Side-chain replacements in a nanobody designed against a GreA/GreB domain protein

The starting design was a nanobody (VHH) that set its three CDR loops and part of its framework against the target, a transcription elongation factor GreA/GreB C-terminal domain-containing protein from Cytophagales. All structures and binding effects described here were computed, and none was measured.

Target sequence: MKGEANQVLLSEEDHRLLTALTENVSAQGNQQEMTLSYEISRAKVLPNDKMPSGAVRLNSQVKVKDLDSNREMQITIVLPQFADVKQNKISVLTPMGSALIGLSEGNKIAWKMPAGIRNLEVLEVTYLGE

Starting nanobody: QVQLQESGGGLVQAGGSLRLSCAGSGRTGSFLAMAWFRQAPGKEREFVSSILILFDSPVYRDSVKGRFTIARDNAANAVYLQMNSLKPEDTAVYYCAAELFEDSEVYWGQGTQVTVSS

A model of the two together, with the target as the first chain:
Amino acid sequence: MKGEANQVLLSEEDHRLLTALTENVSAQGNQQEMTLSYEISRAKVLPNDKMPSGAVRLNSQVKVKDLDSNREMQITIVLPQFADVKQNKISVLTPMGSALIGLSEGNKIAWKMPAGIRNLEVLEVTYLGE
Amino acid sequence: QVQLQESGGGLVQAGGSLRLSCAGSGRTGSFLAMAWFRQAPGKEREFVSSILILFDSPVYRDSVKGRFTIARDNAANAVYLQMNSLKPEDTAVYYCAAELFEDSEVYWGQGTQVTVSS
């Protein structure tokens, strides 16, 4: 879970796309996709034009701080078909992408890795549009 | 399909060193994070170390801090675990695990045996 202090905000379009992306998860039993499905179900859904500028959306460029190392990185959260390591575009289905989607600038989240928990802070969000 | 292969395990005397490698095949240049776990006979698999590739940010379990180093190999799909000052309690099968940029799966290797004799 993304922690009690963090409200998840999704645009109507992102909610629709993410719901479609996760609706086949039951056939495979993928634990990460089931976790994302839970976050989608609890999200506050807003009209696309009412989304705050600092909210992490599909196709948002996000500056993230790793609080354990104080290192910063800029990544873009995308649908799986648009993932591209050379452009730092990560799929929303990854644990990191799933942890960040729907958060806002200033939010902190514990990101679950294969091996452990990392503490991340969303510093800056730039929505790149469709 | 991604396949992970560990190598570098073996038998070593206490106080010695080993370097484990974990290399991926299939997809190229796509790792987001990699980790090492270990499992001794009759015990649960336990976390040893991990690295976030994008941040070059390693983490270690307390009992190996200062003795083990995880780092990216110059090859894009590989990491290594340098294990120094080995102790008999480090004896275990060591497994690597990886997370990719593009999917939700965690991939696991088959394991490599490390045995530290006193």
């Amino acid at each position: 879970m993304k922690g009690e202090a963090n409200q998840v905000l999704l645009s109507e379009e992102d909610h629709r796309l993410l719901t479609a992306l996760t609706e086949n998860v039951s056939a495979q039993g993928n634990q990460q996709e089931m976790t994302l499905s839970y976050e989608i179900s609890r999200a506050k859904v807003l009209p696309n034009d009412k989304m705050p500028s600092g909210a992490v959306r599909l196709n948002s460029q996000v500056k993230v701080k790793d609080l354990d190392s104080n290192r910063e990185m800029q990544i873009t959260i995308v649908l799986p078909q648009f993932a591209d390591v050379k452009q730092n575009k990560i799929s929303v289905l990854t644990p990191m992408g799933s942890a960040l989607i729907g958060l806002s600038e200033g939010n902190k989240i514990a990101w679950k890795m294969p091996a452990g928990i990392r503490n991340l802070e969303v510093l800056e969000v730039t929505y790149l549009g469709e | 399909q991604v396949q992970l292969q560990e190598s570098g395990g073996g038998l070593v005397q206490a106080g010695g060193s080993l370097r484990l490698s974990c290399a991926g095949s299939g997809r190229t240049g796509s790792f987001l994070a990699m980790a090492w776990f270990r499992q001794a006979p009759g015990k649960e698999r336990e976390f040893v170390s991990s690295i976030l590739i994008l941040f070059d940010s390693p983490v270690y379990r307390d009992s190996v801090k200062g003795r083990f180093t995880i780092a990216r190999d110059n090859a894009a799909n590989a990491v290594y675990l340098q294990m120094n000052s080995l102790k008999p309690e480090d004896t275990a099968v060591y497994y690597c695990a990886a997370e990719l940029f593009e999917d939700s799966e965690v991939y696991w290797g088959q394991g490599t045996q490390v045995t530290v004799s006193s």

Numbering is sequential along each chain and follows no antibody scheme. In CDR2, Leu52, Leu54 and Phe55 covered a target patch including Met73 and Trp111, while Ser57 and Val59 met target Arg118. In CDR3, Phe101 paired its backbone with that of target Ser91, Glu99 lay against target Pro95 and Pro114, and Ser104 hydrogen-bonded to target Asn30 and Glu33. Leu32 of CDR1 touched target Met96, and framework residues Phe37 and Phe47 rested on target Ala115.

The first variant, p.Ser57Asp + p.Phe101Gly, improved predicted binding. Ser57 had hydrogen-bonded to target Asp66, Ser69 and Arg118. Aspartate kept the Ser69 bond and formed a salt bridge with Arg118, which may have outweighed the like charge of nearby Asp66. Glycine gave up the ring's packing on target Val85, Asn88, Lys89 and Ile90 but retained the backbone bond to Ser91. Either replacement could have been responsible, and both were carried forward as the running best.

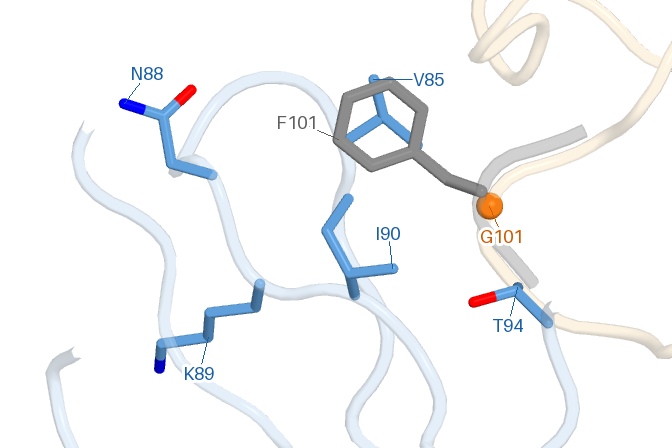
The p.Phe101Gly site, with the old side chain in gray, the new residue in orange, and target Val85, Asn88, Lys89 and Ile90 in blue. Here and below, any dashes link polar atoms that lie close in one sampled model; the text goes by what most predictions agree on, which may be fewer bonds.

With p.Val59Pro + p.Glu99Asp, predicted binding was greatly reduced. Val59 had rested on target Arg118 and Glu99 on target Pro95, but the variant could not be placed reliably, leaving no new contacts to read. Proline may have distorted the CDR2 backbone, or the shorter aspartate may have fallen short of Pro95. Neither was kept.

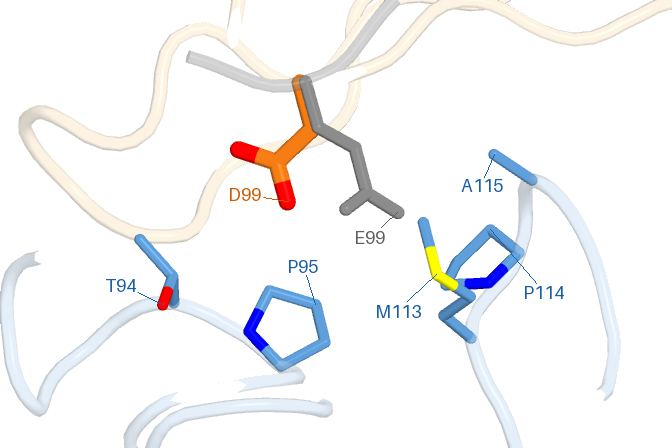
The p.Glu99Asp replacement, overlaid on the earlier pose, with target Thr94, Pro95 and Pro114.

Next, p.Phe31Leu + p.Ile51Thr left predicted binding about the same and was not retained. Binder position 31 only grazed target Val85, and position 51 target Arg118, both before and after. Such marginal contact probably explains the tolerance.

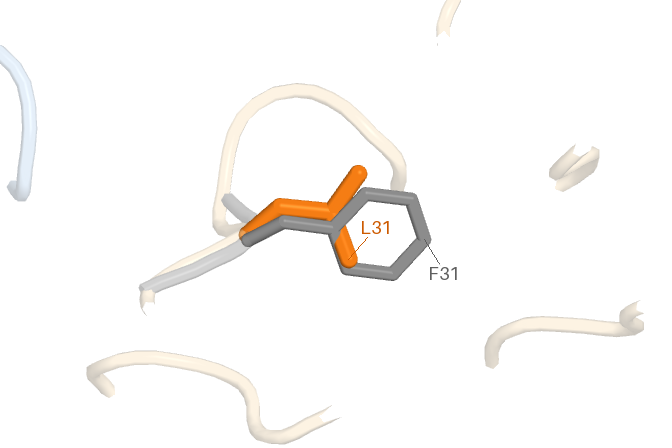
The p.Phe31Leu site, with no target residue near enough to be drawn.

The pair p.Ile51Leu + p.Val59Glu was predicted to impair binding. Leu51 made no lasting contact, while Glu59 exchanged valine's packing on target Arg118 for a salt bridge. Despite some new packing elsewhere, binder Ser50 lost its hydrogen bond to that arginine, and binder Phe37 and Phe55 left target Ala115 and Ile75, respectively. Another acid may have disturbed the arrangement around an arginine already paired with binder Asp57. The running best stood.

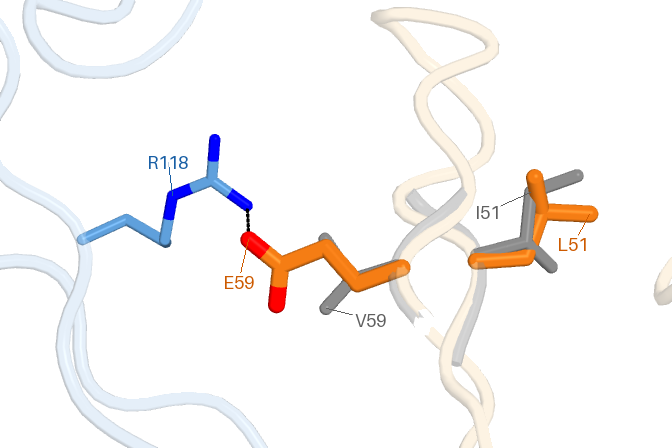
The p.Ile51Leu + p.Val59Glu sites with target Arg118, the old binder overlaid on the new pose.

For p.Leu32Ile + p.Gly101Thr, predicted binding was reduced, and the pair was dropped. Binder residue 32 shifted from target Ile90 to Thr94, while Thr101 kept the bond to target Ser91 and added packing on Val85. Both new side chains branch close to the backbone, which may have made for an awkward fit, and losing the hydrophobic Ile90 contact could also have mattered.

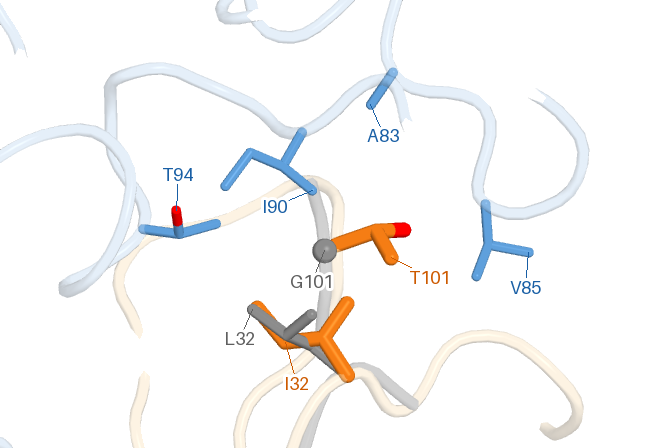
The p.Leu32Ile + p.Gly101Thr sites with target Ala83, Val85, Ile90 and Thr94.

Introducing p.Glu99Lys + p.Asp103Leu sharply reduced predicted binding, so neither went forward. Glu99 had leaned on target Pro95, whereas Asp103 had merely skimmed target Ser91, Leu93 and Thr94. No trustworthy complex emerged for the variant. Together with the earlier aspartate result, this suggested that glutamate's length and charge mattered at binder position 99, although it was never replaced alone.

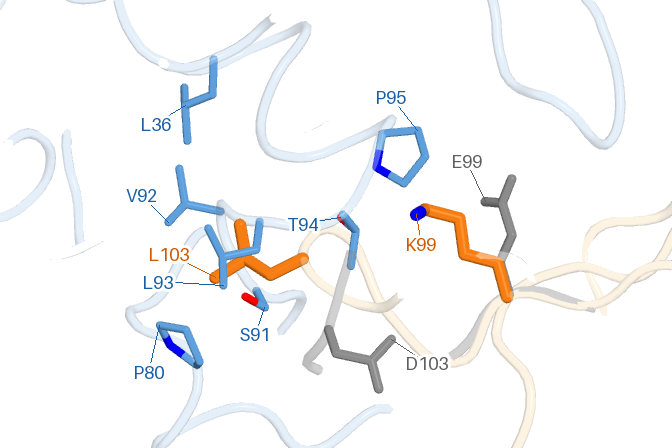
The p.Glu99Lys + p.Asp103Leu replacements, overlaid on the earlier pose, with target Ser91, Leu93, Thr94 and Pro95.

The variant p.Leu32Phe + p.Leu54Ile was predicted to improve binding and became the running best. Where Leu32 had by now touched only target Ile90, phenylalanine spanned Ile90 and Met96. Ile54 held on to target Val85 and added Asn88, although binder Phe37 lost contact with target Ala115. The larger ring plausibly covered the hydrophobic surface more fully, but its effect could not be separated from that of the isoleucine.

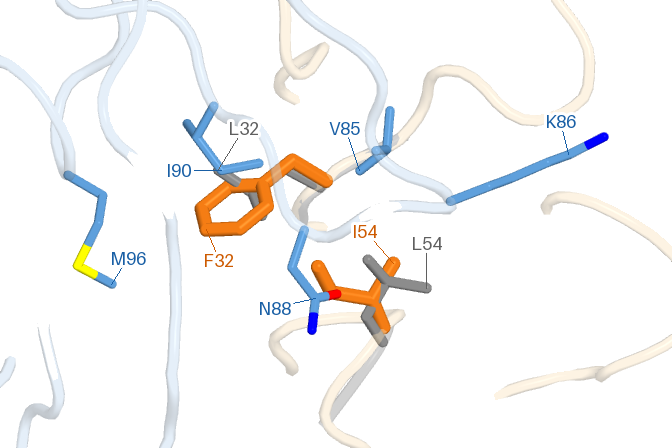
The p.Leu32Phe + p.Leu54Ile sites with target Val85, Asn88, Ile90 and Met96.

With p.Ser50Asp + p.Glu102Tyr, predicted binding fell steeply, and the running best stayed as it was. Ser50 had hydrogen-bonded to target Arg118 and the backbone of Ala115, and had also packed against that alanine. Aspartate offered only a salt bridge to Arg118. Tyr102 preserved glutamate's backbone bond to target Ser91. Losing the well-placed hydroxyl at binder position 50, or the acid at 102, could have been the cause.

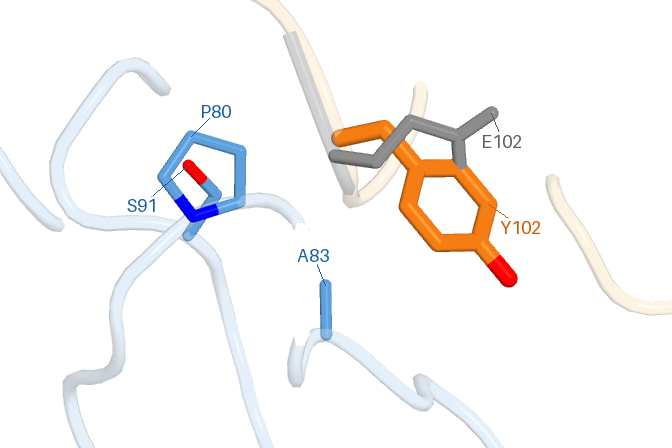
The p.Glu102Tyr site with target Pro80, Ala83 and Ser91.

After p.Ala33Val + p.Ile54Leu, predicted binding was essentially unchanged, and the pair was set aside. Ala33 had scarcely reached target Ala115, and valine gained packing on target Trp111 and Met113 without evident benefit. Leu54 touched target Val85 and Asn88 just as isoleucine had. This hinted that the earlier gain owed more to binder Phe32, though the valine could have masked a difference.

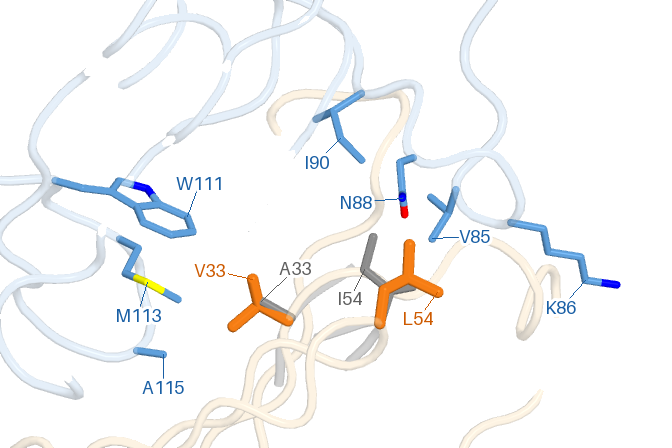
The p.Ala33Val + p.Ile54Leu sites with target Val85, Asn88, Trp111 and Met113.

The combination p.Gly29Asp + p.Glu102Phe was predicted to impair binding severely and was discarded. Asp29 lost glycine's faint contact with target Val85. Residue 102 abandoned its backbone bond to target Ser91 and settled on target Ala99, Ile109 and Trp111, while binder Glu99 came off target Pro95. The new hydrophobic contacts seem to have come at the price of displacing CDR3.

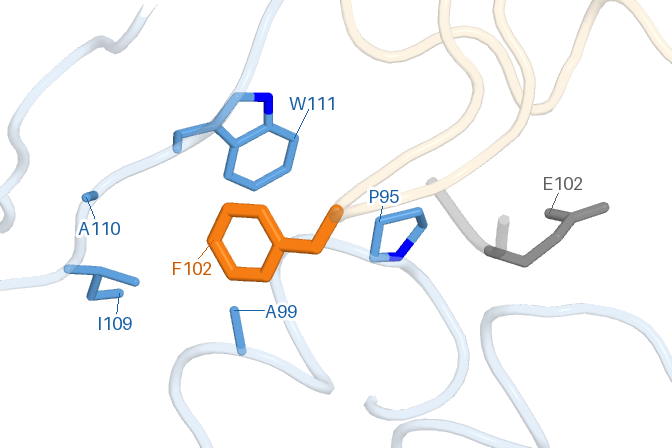
The p.Glu102Phe site with target Ala99, Ile109 and Trp111, the old binder overlaid on the new pose.

In p.Leu52Tyr + p.Glu102Ala, predicted binding was strongly reduced, and neither replacement was kept. Leu52 had lain against target Met73 and Arg118, whereas tyrosine went to Met113. Binder Ser50 lost its hydrogen bonds and binder Phe47 left target Gly116, as though the bulkier ring had pried this region apart. Ala102 still bonded through the backbone to target Ser91, so the contacts did not explain any cost of removing the glutamate.

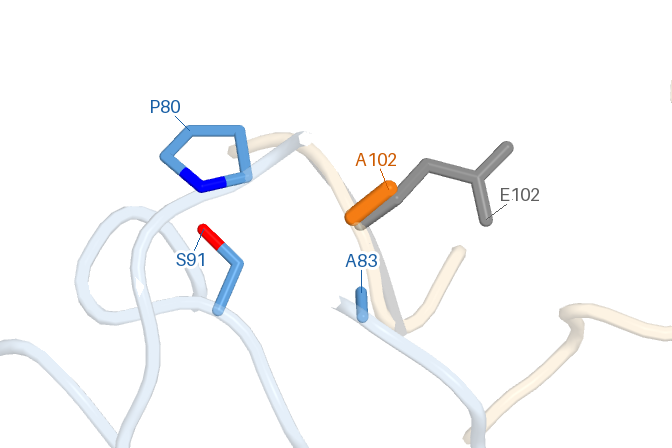
The p.Glu102Ala site with target Pro80, Ala83 and Ser91.

The replacements p.Gly29Ala + p.Val106Leu improved predicted binding and joined the running best. Ala29 brushed target Lys86 as well as Val85, Leu106 sat on target Pro114 as valine had, and binder Asp57 gained contact with target Asp66. Leucine may have covered the proline ring better, or alanine may have steadied CDR1, but the contacts changed too little to tell.

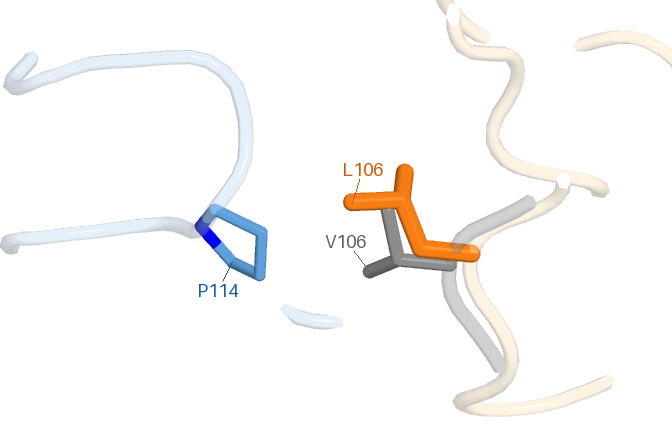
The p.Val106Leu site with target Pro114.

Making p.Asp103Arg + p.Ser104Arg reduced predicted binding by a wide margin. Arg103 lost even aspartate's glancing contacts. Ser104 had hydrogen-bonded to target Asn30 and Glu33, but arginine instead lay on target Pro95 and bonded to Ser98. Binder Phe32 also left target Ile90, among other shifts. The long, positive side chains apparently could not be accommodated without rearranging the interface, and they were not retained.

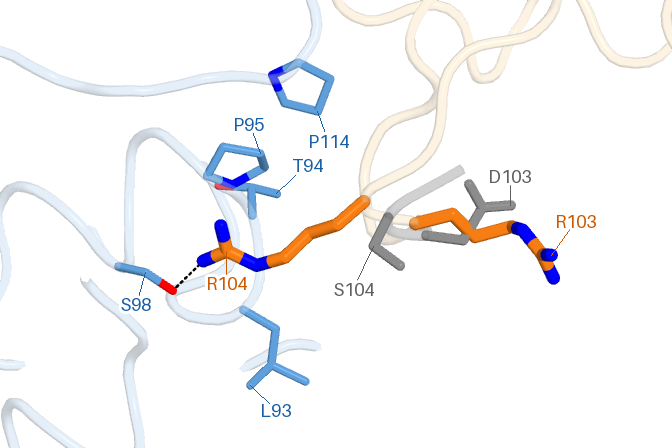
The p.Asp103Arg + p.Ser104Arg sites with target Leu93, Pro95 and Ser98, the old binder overlaid on the new pose.

With p.Asp56Glu + p.Asp103Asn, predicted binding hardly moved, and the running best remained. Glu56 lost aspartate's backbone bond to target Arg71, and Asn103 stayed at the fringe near target Leu93 and Thr94. Binder Ser104 let go of target Glu33, and binder Ile54 of target Asn88, suggesting that these particular contacts were dispensable.

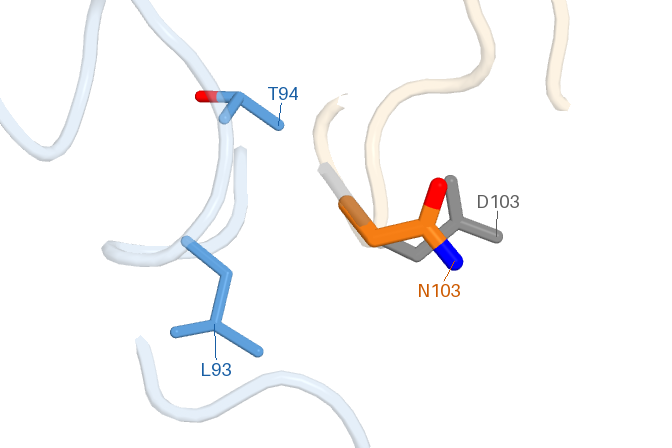
The p.Asp103Asn site with target Leu93 and Thr94.

The variant p.Gly101Phe + p.Glu102Tyr was predicted to impair binding greatly and was not adopted. Both positions had made backbone hydrogen bonds to target Ser91, and no reliable placement was found afterward. Because the starting design had accommodated Phe101, suspicion fell more on the loss of Glu102 or on crowding between adjacent rings.

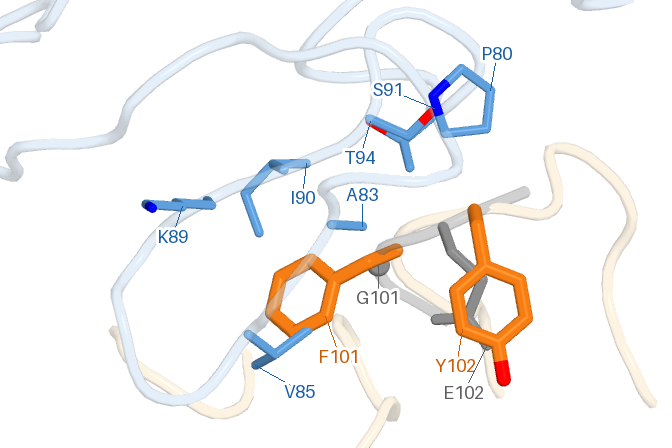
The p.Gly101Phe + p.Glu102Tyr replacements, overlaid on the earlier pose, with target Val85, Ile90 and Ser91.

The best design overall carried p.Gly29Ala + p.Leu32Phe + p.Leu54Ile + p.Ser57Asp + p.Phe101Gly + p.Val106Leu. Its predicted binding was greatly improved over the start, although its interface was modelled with only moderate confidence.

Final nanobody: QVQLQESGGGLVQAGGSLRLSCAGSGRTASFFAMAWFRQAPGKEREFVSSILIIFDDPVYRDSVKGRFTIARDNAANAVYLQMNSLKPEDTAVYYCAAELGEDSELYWGQGTQVTVSS

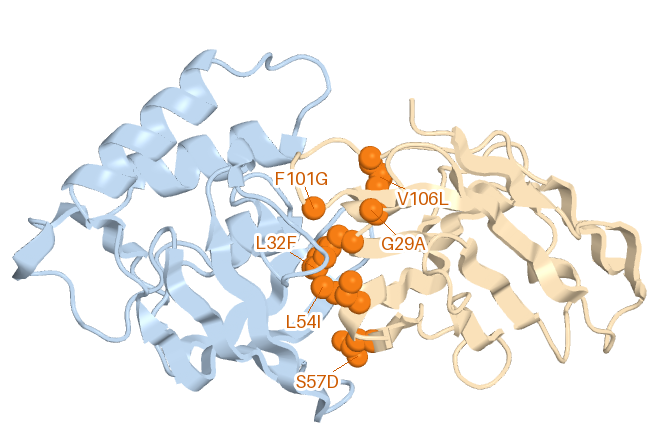
The whole final complex, with the target in pale blue, the binder in pale orange and the side chains that differ from the start as orange spheres.

Since replacements always came in pairs, preferences at single positions remain inferences. Around target Arg118, the predictions favored a binder with a salt-bridging aspartate at 57, a small hydrogen-bonding serine at 50, and aliphatic side chains at 52 and 59. They also favored hydrophobic cover: phenylalanine at 32 over target Ile90 and Met96, isoleucine or leucine at 54 on target Val85, and leucine at 106 on target Pro114. Binder Phe37, Phe47 and Phe55 added aromatic packing but were never varied.

In CDR3, the predictions favored Gly101 and Glu102 making backbone bonds to target Ser91, Glu99 on target Pro95, and a small polar Ser104 beside target Asn30. Every variant that replaced binder Glu99 or Glu102 fared much worse. The predictions also argued against extra acids aimed at target Arg118, a bulky ring at binder position 52, and paired arginines at 103 and 104. New salt bridges or packing tended not to improve predicted binding when they displaced the hydrogen bonds to target Ser91, Ala115 and Arg118.